# Mutating a minibinder against transcription elongation factor GreA

The target was transcription elongation factor GreA from the Microgenomates group.

Target sequence: MIMNAKNFDNQVRLITKEGFENLRKKLLKLEDKRPYLVDRLEHARSMGDLAENSEYHSAKEDLEFLDRQIDESREAITHLRVAQNRNDHSRVLLGCRVKVVADDGKQIVFMIVGDYESDPLKGKISYSSPLGKALFEKRVGDKAMVKTPNGIVHYKILAIN

Starting binder: MEEKIKKLIQKAIEWLDFYSGSPNRKTLRKKMIGLKDGKDYREELKKFSEEELRELIFLLQKAAKN

Co-folded model of the target and the binder:
Amino acid sequence: MIMNAKNFDNQVRLITKEGFENLRKKLLKLEDKRPYLVDRLEHARSMGDLAENSEYHSAKEDLEFLDRQIDESREAITHLRVAQNRNDHSRVLLGCRVKVVADDGKQIVFMIVGDYESDPLKGKISYSSPLGKALFEKRVGDKAMVKTPNGIVHYKILAIN
Amino acid sequence: MEEKIKKLIQKAIEWLDFYSGSPNRKTLRKKMIGLKDGKDYREELKKFSEEELRELIFLLQKAAKN
């Protein structure tokens, strides 16, 4: 019960301009596929009993999956707000590249992105994730203590671009 | 399913959540690891071999410093 609706001013999620355009393009591509799948389903239904059993169910499942993807993408877009680009590199903000040094002296570059844009293998970290929250709005020289699945890591911010 | 595989899947989920936050937007999780329905990483990760899970976990740990 508790905490649910009150914290959901956070239901408005920030995204970069590029991320928003990428999601919009994905939605358009999904919508462009729909007529093909509708035609495929109709064709399968017009065939004989054996073809209708296998091809019909496959076509129906594909269309249902596509429609879920479309609905999810439309819902996601309605809850997004493109972050204002302030060109402020004094703090870690959405869209910034942040260079840090970890406890072991290893230097890492993260890019702070929106919730729909994370890609940790490419260094893209959601601003709302545990790592992103620890770095967000920090300044060069600041330290962040982050609890990872393997233990606590301390980062020092070296540069913000 | 082996208990070892279950532990690897759980560890992979913990690292994915560490970088991506709570799963409020399933579409991005699908893009990141190819999940279709976006409910829970667990079901799609069950399709991974042990070697694939270990490699994913290694890459995720390495992204943070490990």
């Amino acid at each position: 019960m508790i905490m649910n609706a009150k914290n959901f001013d956070n239901q408005v999620r920030l995204i970069t301009k590029e991320g928003f355009e990428n999601l919009r393009k994905k939605l358009l591509k999904l919508e462009d596929k729909r007529p093909y799948l509708v035609d495929r389903l109709e064709h399968a239904r017009s065939m004989g009993d054996l073809a209708e059993n296998s091809e019909y169910h496959s076509a129906k499942e594909d269309l249902e999956f596509l429609d879920r993807q479309i609905d999810e993408s439309r819902e996601a877009i309605t809850h997004l707000r493109v972050a204002q680009n302030r060109n402020d590199h004094s703090r870690v903000l959405l869209g910034c590249r942040v260079k840090v040094v970890a406890d072991d002296g290893k230097q890492i570059v993260f890019m702070i992105v929106g919730d729909y844009e994370s890609d940790p293998l490419k260094g893209k970290i959601s601003y709302s994730s545990p790592l992103g929250k620890a770095l967000f709005e920090k300044r060069v020289g600041d330290k962040a203590m982050v609890k990872t699945p393997n233990g606590i890591v301390h980062y020092k911010i070296l540069a913000i671009n | 399913m082996e208990e070892k595989i279950k532990k690897l899947i759980q560890k992979a989920i913990e690292w994915l959540d560490f970088y991506s936050g709570s799963p409020n937007r399933k579409t991005l999780r699908k893009k990141m690891i190819g999940l279709k329905d976006g409910k829970d990483y667990r079901e799609e990760l069950k399709k991974f071999s042990e070697e694939e899970l270990r490699e994913l976990i290694f890459l995720l740990q390495k992204a943070a410093k490990n």

All structures and binding changes described here were computed predictions, not measurements.

## Glu14 to Lys

Glu14, in the binder's first helix, rested against target Pro149. For predicted binding, the mutation to Lys was inconsequential, and the starting design remained the baseline. Lys kept the contact, suggesting that the proline met the side chain's hydrocarbon stem regardless of charge.

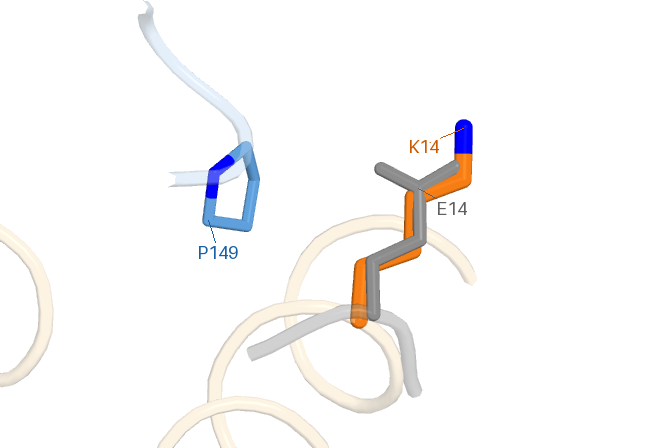
Glu14 to Lys beside target Pro149, with the old side chain gray, the new one orange and target residues blue. These views use one predicted model apiece and draw its polar contacts as dashes; only those that persist from model to model count as bonds in the text.

## Pro23 to Lys

Pro23, in a binder loop, had no consistent target contact. With Lys there, the modelled complex was tighter, and this variant became the baseline. Lys only grazed target Arg13, but neighboring binder Asn24 gained hydrogen bonds to target Arg13 and Asp115. Removing the rigid proline may have let the loop settle.

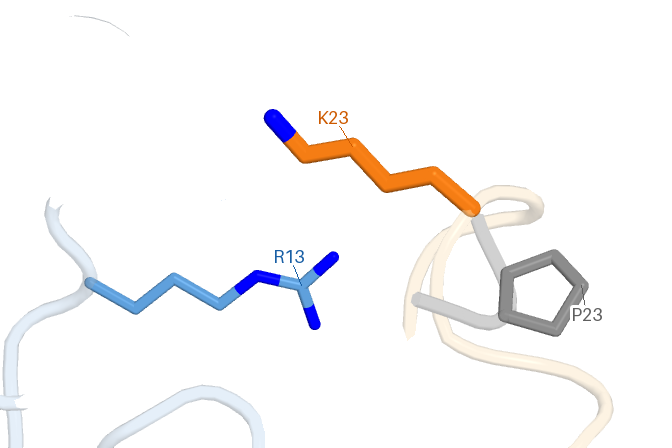
Pro23 to Lys beside target Arg13.

## Glu43 to Lys

Glu43, in the binder's third helix, did not engage the target. Predicted binding by the Lys variant trailed that of the baseline, so it was dropped. Lys made no lasting contact either, yet binder Asn24 lost its hold on target Arg13 and Asp115, an indirect effect with no evident cause.

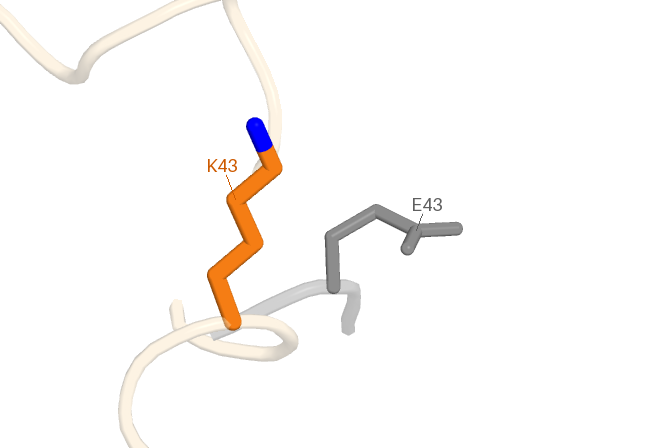
Glu43 to Lys, with the old binder overlaid on the new pose.

## Ala64 to Val

The backbone of Ala64, in the binder's fourth helix, hydrogen-bonded to target Tyr155. The mutation to Val was harmful to predicted binding, and Ala stayed. That bond survived, but binder Phe18 lost its backbone bond to target Leu131, and binder Leu59 left target Leu121. Branched valine, which suits helices less well, may have nudged the binder.

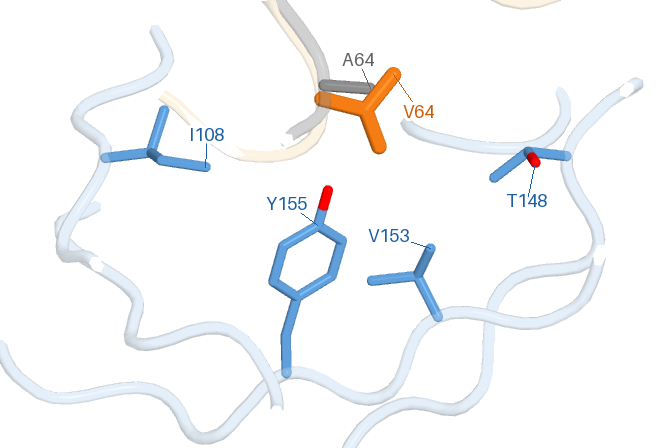
Ala64 to Val among target Ile108, Thr148, Val153 and Tyr155.

## Leu28 to Tyr

Leu28, in the binder's second helix, lay against target Tyr116. When Tyr was introduced, the modelled complex was weaker, so Leu stayed. The ring met target Ser118 and Pro120 instead, while binder Lys65 lost target Val153. It was perhaps too bulky for leucine's spot.

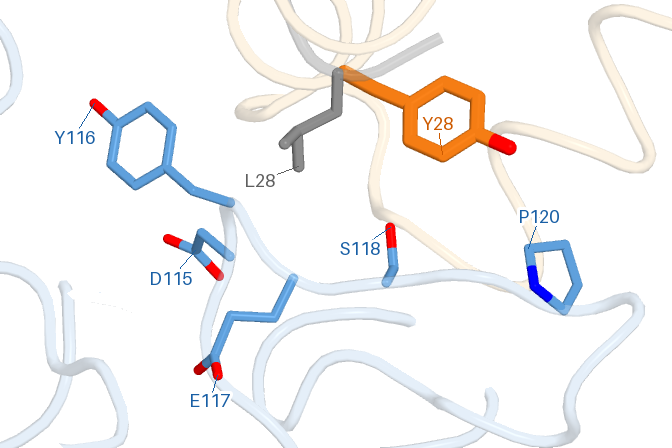
Leu28 to Tyr near target Tyr116, Ser118 and Pro120.

## Leu28 to Arg

Binder Leu28, with its contact to target Tyr116, was next changed to Arg. Computed binding fell short of the baseline, and Leu was retained. Arg found no stable partner, the binder shifted, and its Asn24 lost both hydrogen bonds. Both mutations suggested that this arrangement favored a medium-sized hydrophobic residue here.

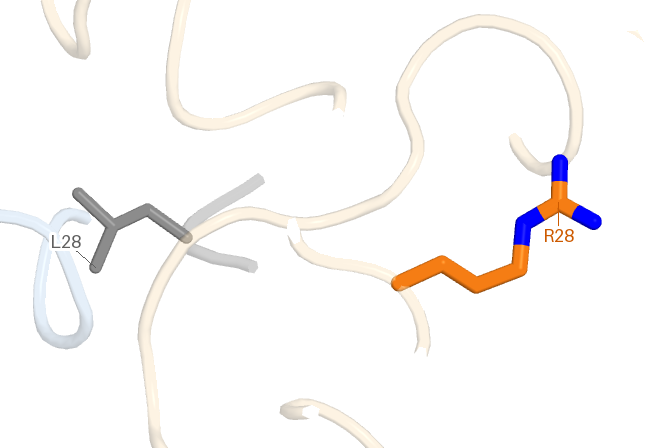
Leu28 to Arg, with the old binder overlaid on the new pose.

## Asn24 to Tyr

Binder loop residue Asn24 hydrogen-bonded to target Arg13 and Asp115. The mutation to Tyr was predicted to harm binding and was discarded. The ring lay against both residues but bonded to neither, probably a poor trade with nothing gained elsewhere.

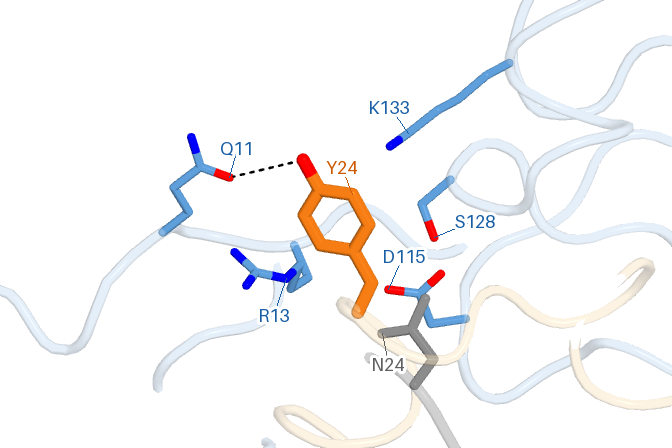
Asn24 to Tyr near target Arg13 and Asp115, with the old binder overlaid.

## Asn24 to Ser

Ser offered a shorter polar replacement for binder Asn24, the partner of target Arg13 and Asp115. The predicted complex was weaker, leaving the baseline unchanged. Ser held no target residue, and binder Leu28 lost target Tyr116. Serine seemed too short to keep the bonds, and no new contacts compensated.

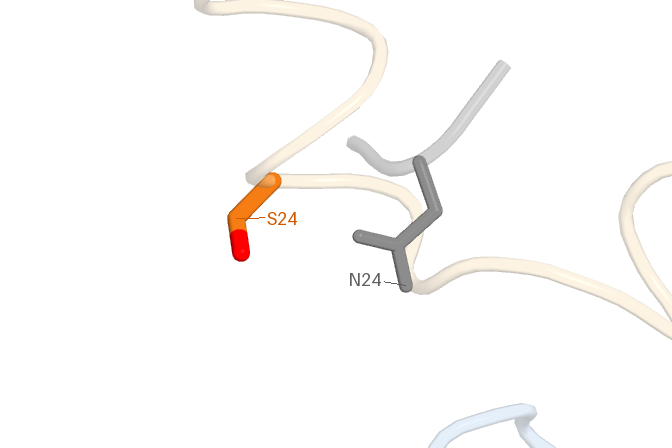
Asn24 to Ser, with the old binder overlaid on the new pose.

## Asn24 to Gly

Gly removed the binder side chain that bridged target Arg13 and Asp115. Predicted binding by this variant surpassed that of the baseline, and it was carried forward.

Gly only brushed target Asp115 and Tyr116, but the binder repositioned. Its Lys23 reached target Asp115 and its Leu28 met target Ser118 and Pro120, although the first helix gave up some hydrogen bonds. Glycine's backbone freedom may have allowed a fit unavailable to Tyr or Ser, making the asparagine's bonds dispensable.

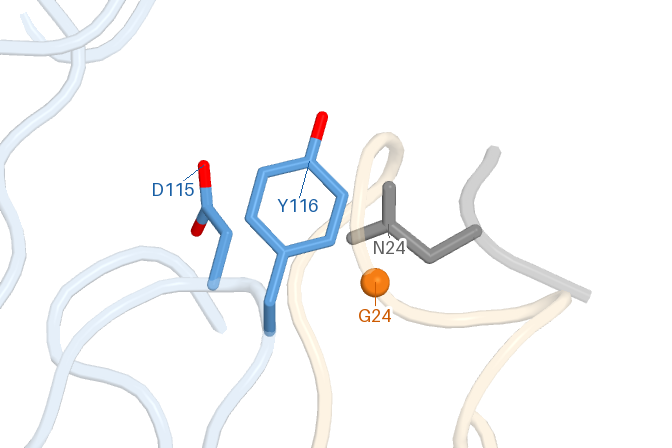
Asn24 to Gly near target Asp115 and Tyr116, with the old binder overlaid.

## Tyr19 to Met

Tyr19, in the binder's first helix, nestled against target Pro120, Ile125 and Leu131 and shared a backbone hydrogen bond with target Ser126. For predicted binding, Met was very harmful, so Tyr stayed. Met kept most of these contacts but lost the packing against Leu131. New hydrogen bonds nearby apparently could not replace the broad ring's hydrophobic coverage.

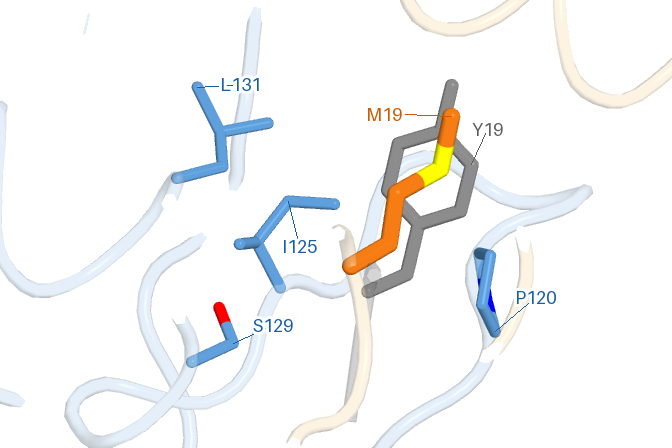
Tyr19 to Met among target Pro120, Ile125, Ser129 and Leu131.

## Ser22 to Pro

Binder loop residue Ser22 lightly touched target Arg13. With Pro introduced, predicted binding was essentially no different, and Ser stayed. Pro merely skimmed target Arg13 and Ser128, and gains and losses elsewhere may have cancelled.

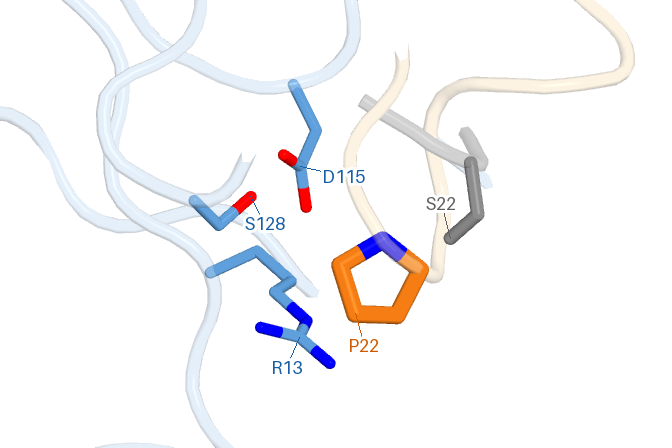
Ser22 to Pro near target Arg13, Asp115 and Ser128.

## Lys23 to Ile

Binder Lys23 now leaned on target Arg13, Asp115 and Tyr116. Computed binding by the Ile variant resembled that of the baseline, which was kept. Ile touched the same residues, suggesting that positive charge was not essential here.

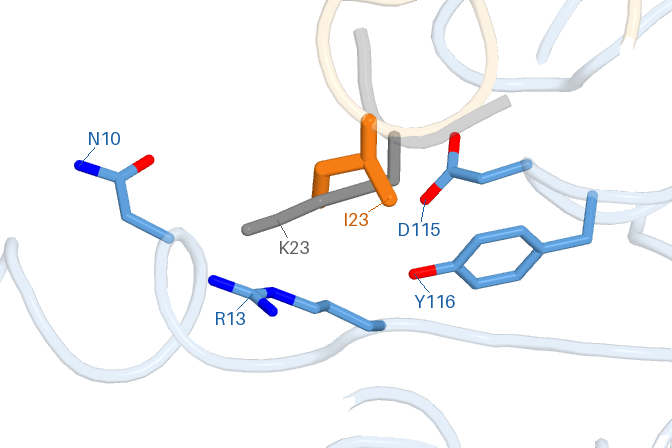
Lys23 to Ile near target Arg13, Asp115 and Tyr116.

## Tyr41 to Ala

Tyr41, in the binder's third helix, had no persistent target contact. The mutation to Ala was beneficial to predicted binding and joined the baseline.

Ala also stayed off the target, but the binder moved. Its Trp15 gained a hydrogen bond to target Asn150, and its Phe18 backbone bonded to target Ser129 and Leu131. Meanwhile, binder Leu28 left target Ser118 and Pro120, and binder Lys31 lost a salt bridge to target Asp119. Removing the ring may have changed how the helices packed, seating the first one better.

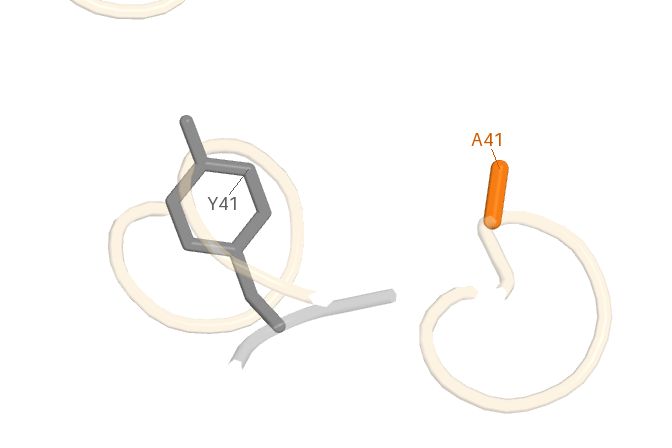
Tyr41 to Ala, with the old binder overlaid on the new pose.

## Arg25 to Asn

Binder loop residue Arg25 pressed against target Ser118 and hydrogen-bonded to its backbone. With Asn, the modelled complex was about as tight, so Arg stayed. Asn made only glancing contacts, but binder Glu55 engaged target Leu121, possibly offsetting the loss.

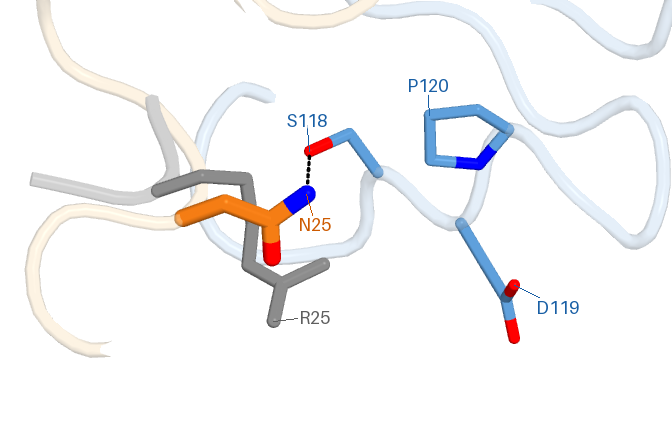
Arg25 to Asn near target Ser118, Asp119 and Pro120.

## Tyr19 to Met alongside Ala41

In this baseline, binder Tyr19 still covered target Pro120, Ile125 and Leu131, with backbone bonds to target Ser126 and Ser129. Predicted binding by the Met variant trailed far behind, and it was dropped. The binder shifted and Met preserved both bonds, but it again missed Leu131, strengthening the inference that the ring's coverage mattered.

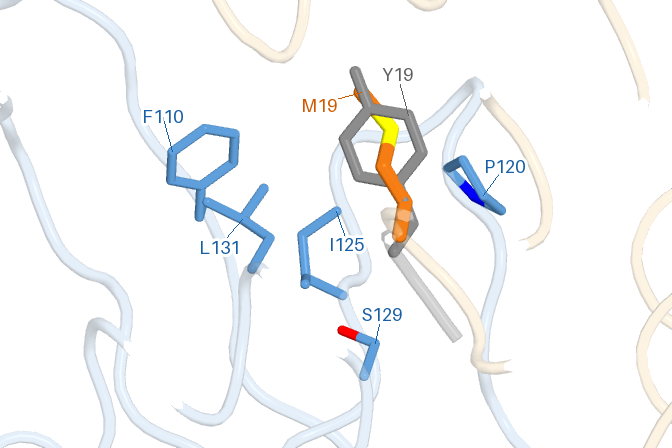
Tyr19 to Met among target Phe110, Pro120, Ile125, Ser129 and Leu131.

## Glu14 to Trp

Binder Glu14 still rested on target Pro149. The mutation to Trp was predicted to harm binding and was not kept. Trp spread across target Lys147, Thr148 and Pro149, but the binder moved, its Trp15 losing target Asn150 and its Phe18 losing target Pro149. The large ring probably displaced better-placed neighbors.

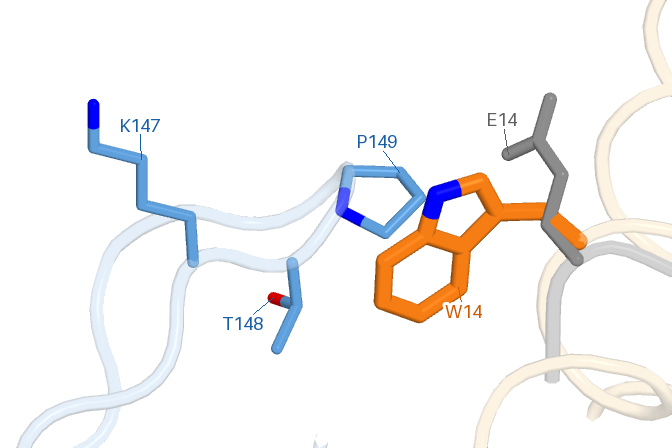
Glu14 to Trp beside target Lys147, Thr148 and Pro149.

## Pro23 to Lys, Asn24 to Gly and Tyr41 to Ala together

The best design carried these three mutations, and its predicted binding far surpassed that of the starting binder.

Final binder: MEEKIKKLIQKAIEWLDFYSGSKGRKTLRKKMIGLKDGKDAREELKKFSEEELRELIFLLQKAAKN

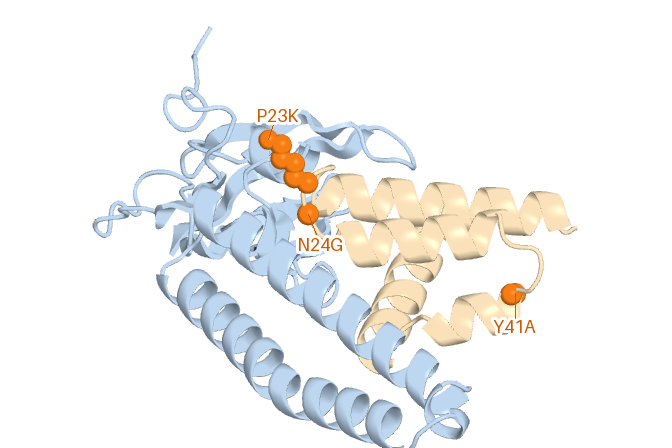
The final complex, with the target pale blue, the binder pale orange and the mutated side chains as orange spheres.

The predictions favored an interface built on aromatic residues in the binder's first helix. Trp15 covered target Thr148 through Asn150, Phe18 spanned target Pro130, Leu131, Val146, Thr148 and Pro149, and Tyr19 covered target Pro120, Ile125 and Leu131. Backbone hydrogen bonds from Phe18 and Tyr19 accompanied this packing. Of the three, only Tyr19 was mutated, and its ring was strongly preferred over Met.

In the following binder loop, the predictions favored Gly at position 24 and accepted Lys or Ile at 23, against target Arg13 and Asp115. Away from the interface, they preferred small Ala to Tyr at binder position 41. They disfavored Trp at 14 and, in an earlier baseline, Tyr or Arg at 28, Lys at 43 and Val at 64, each of which cost contacts elsewhere in the interface.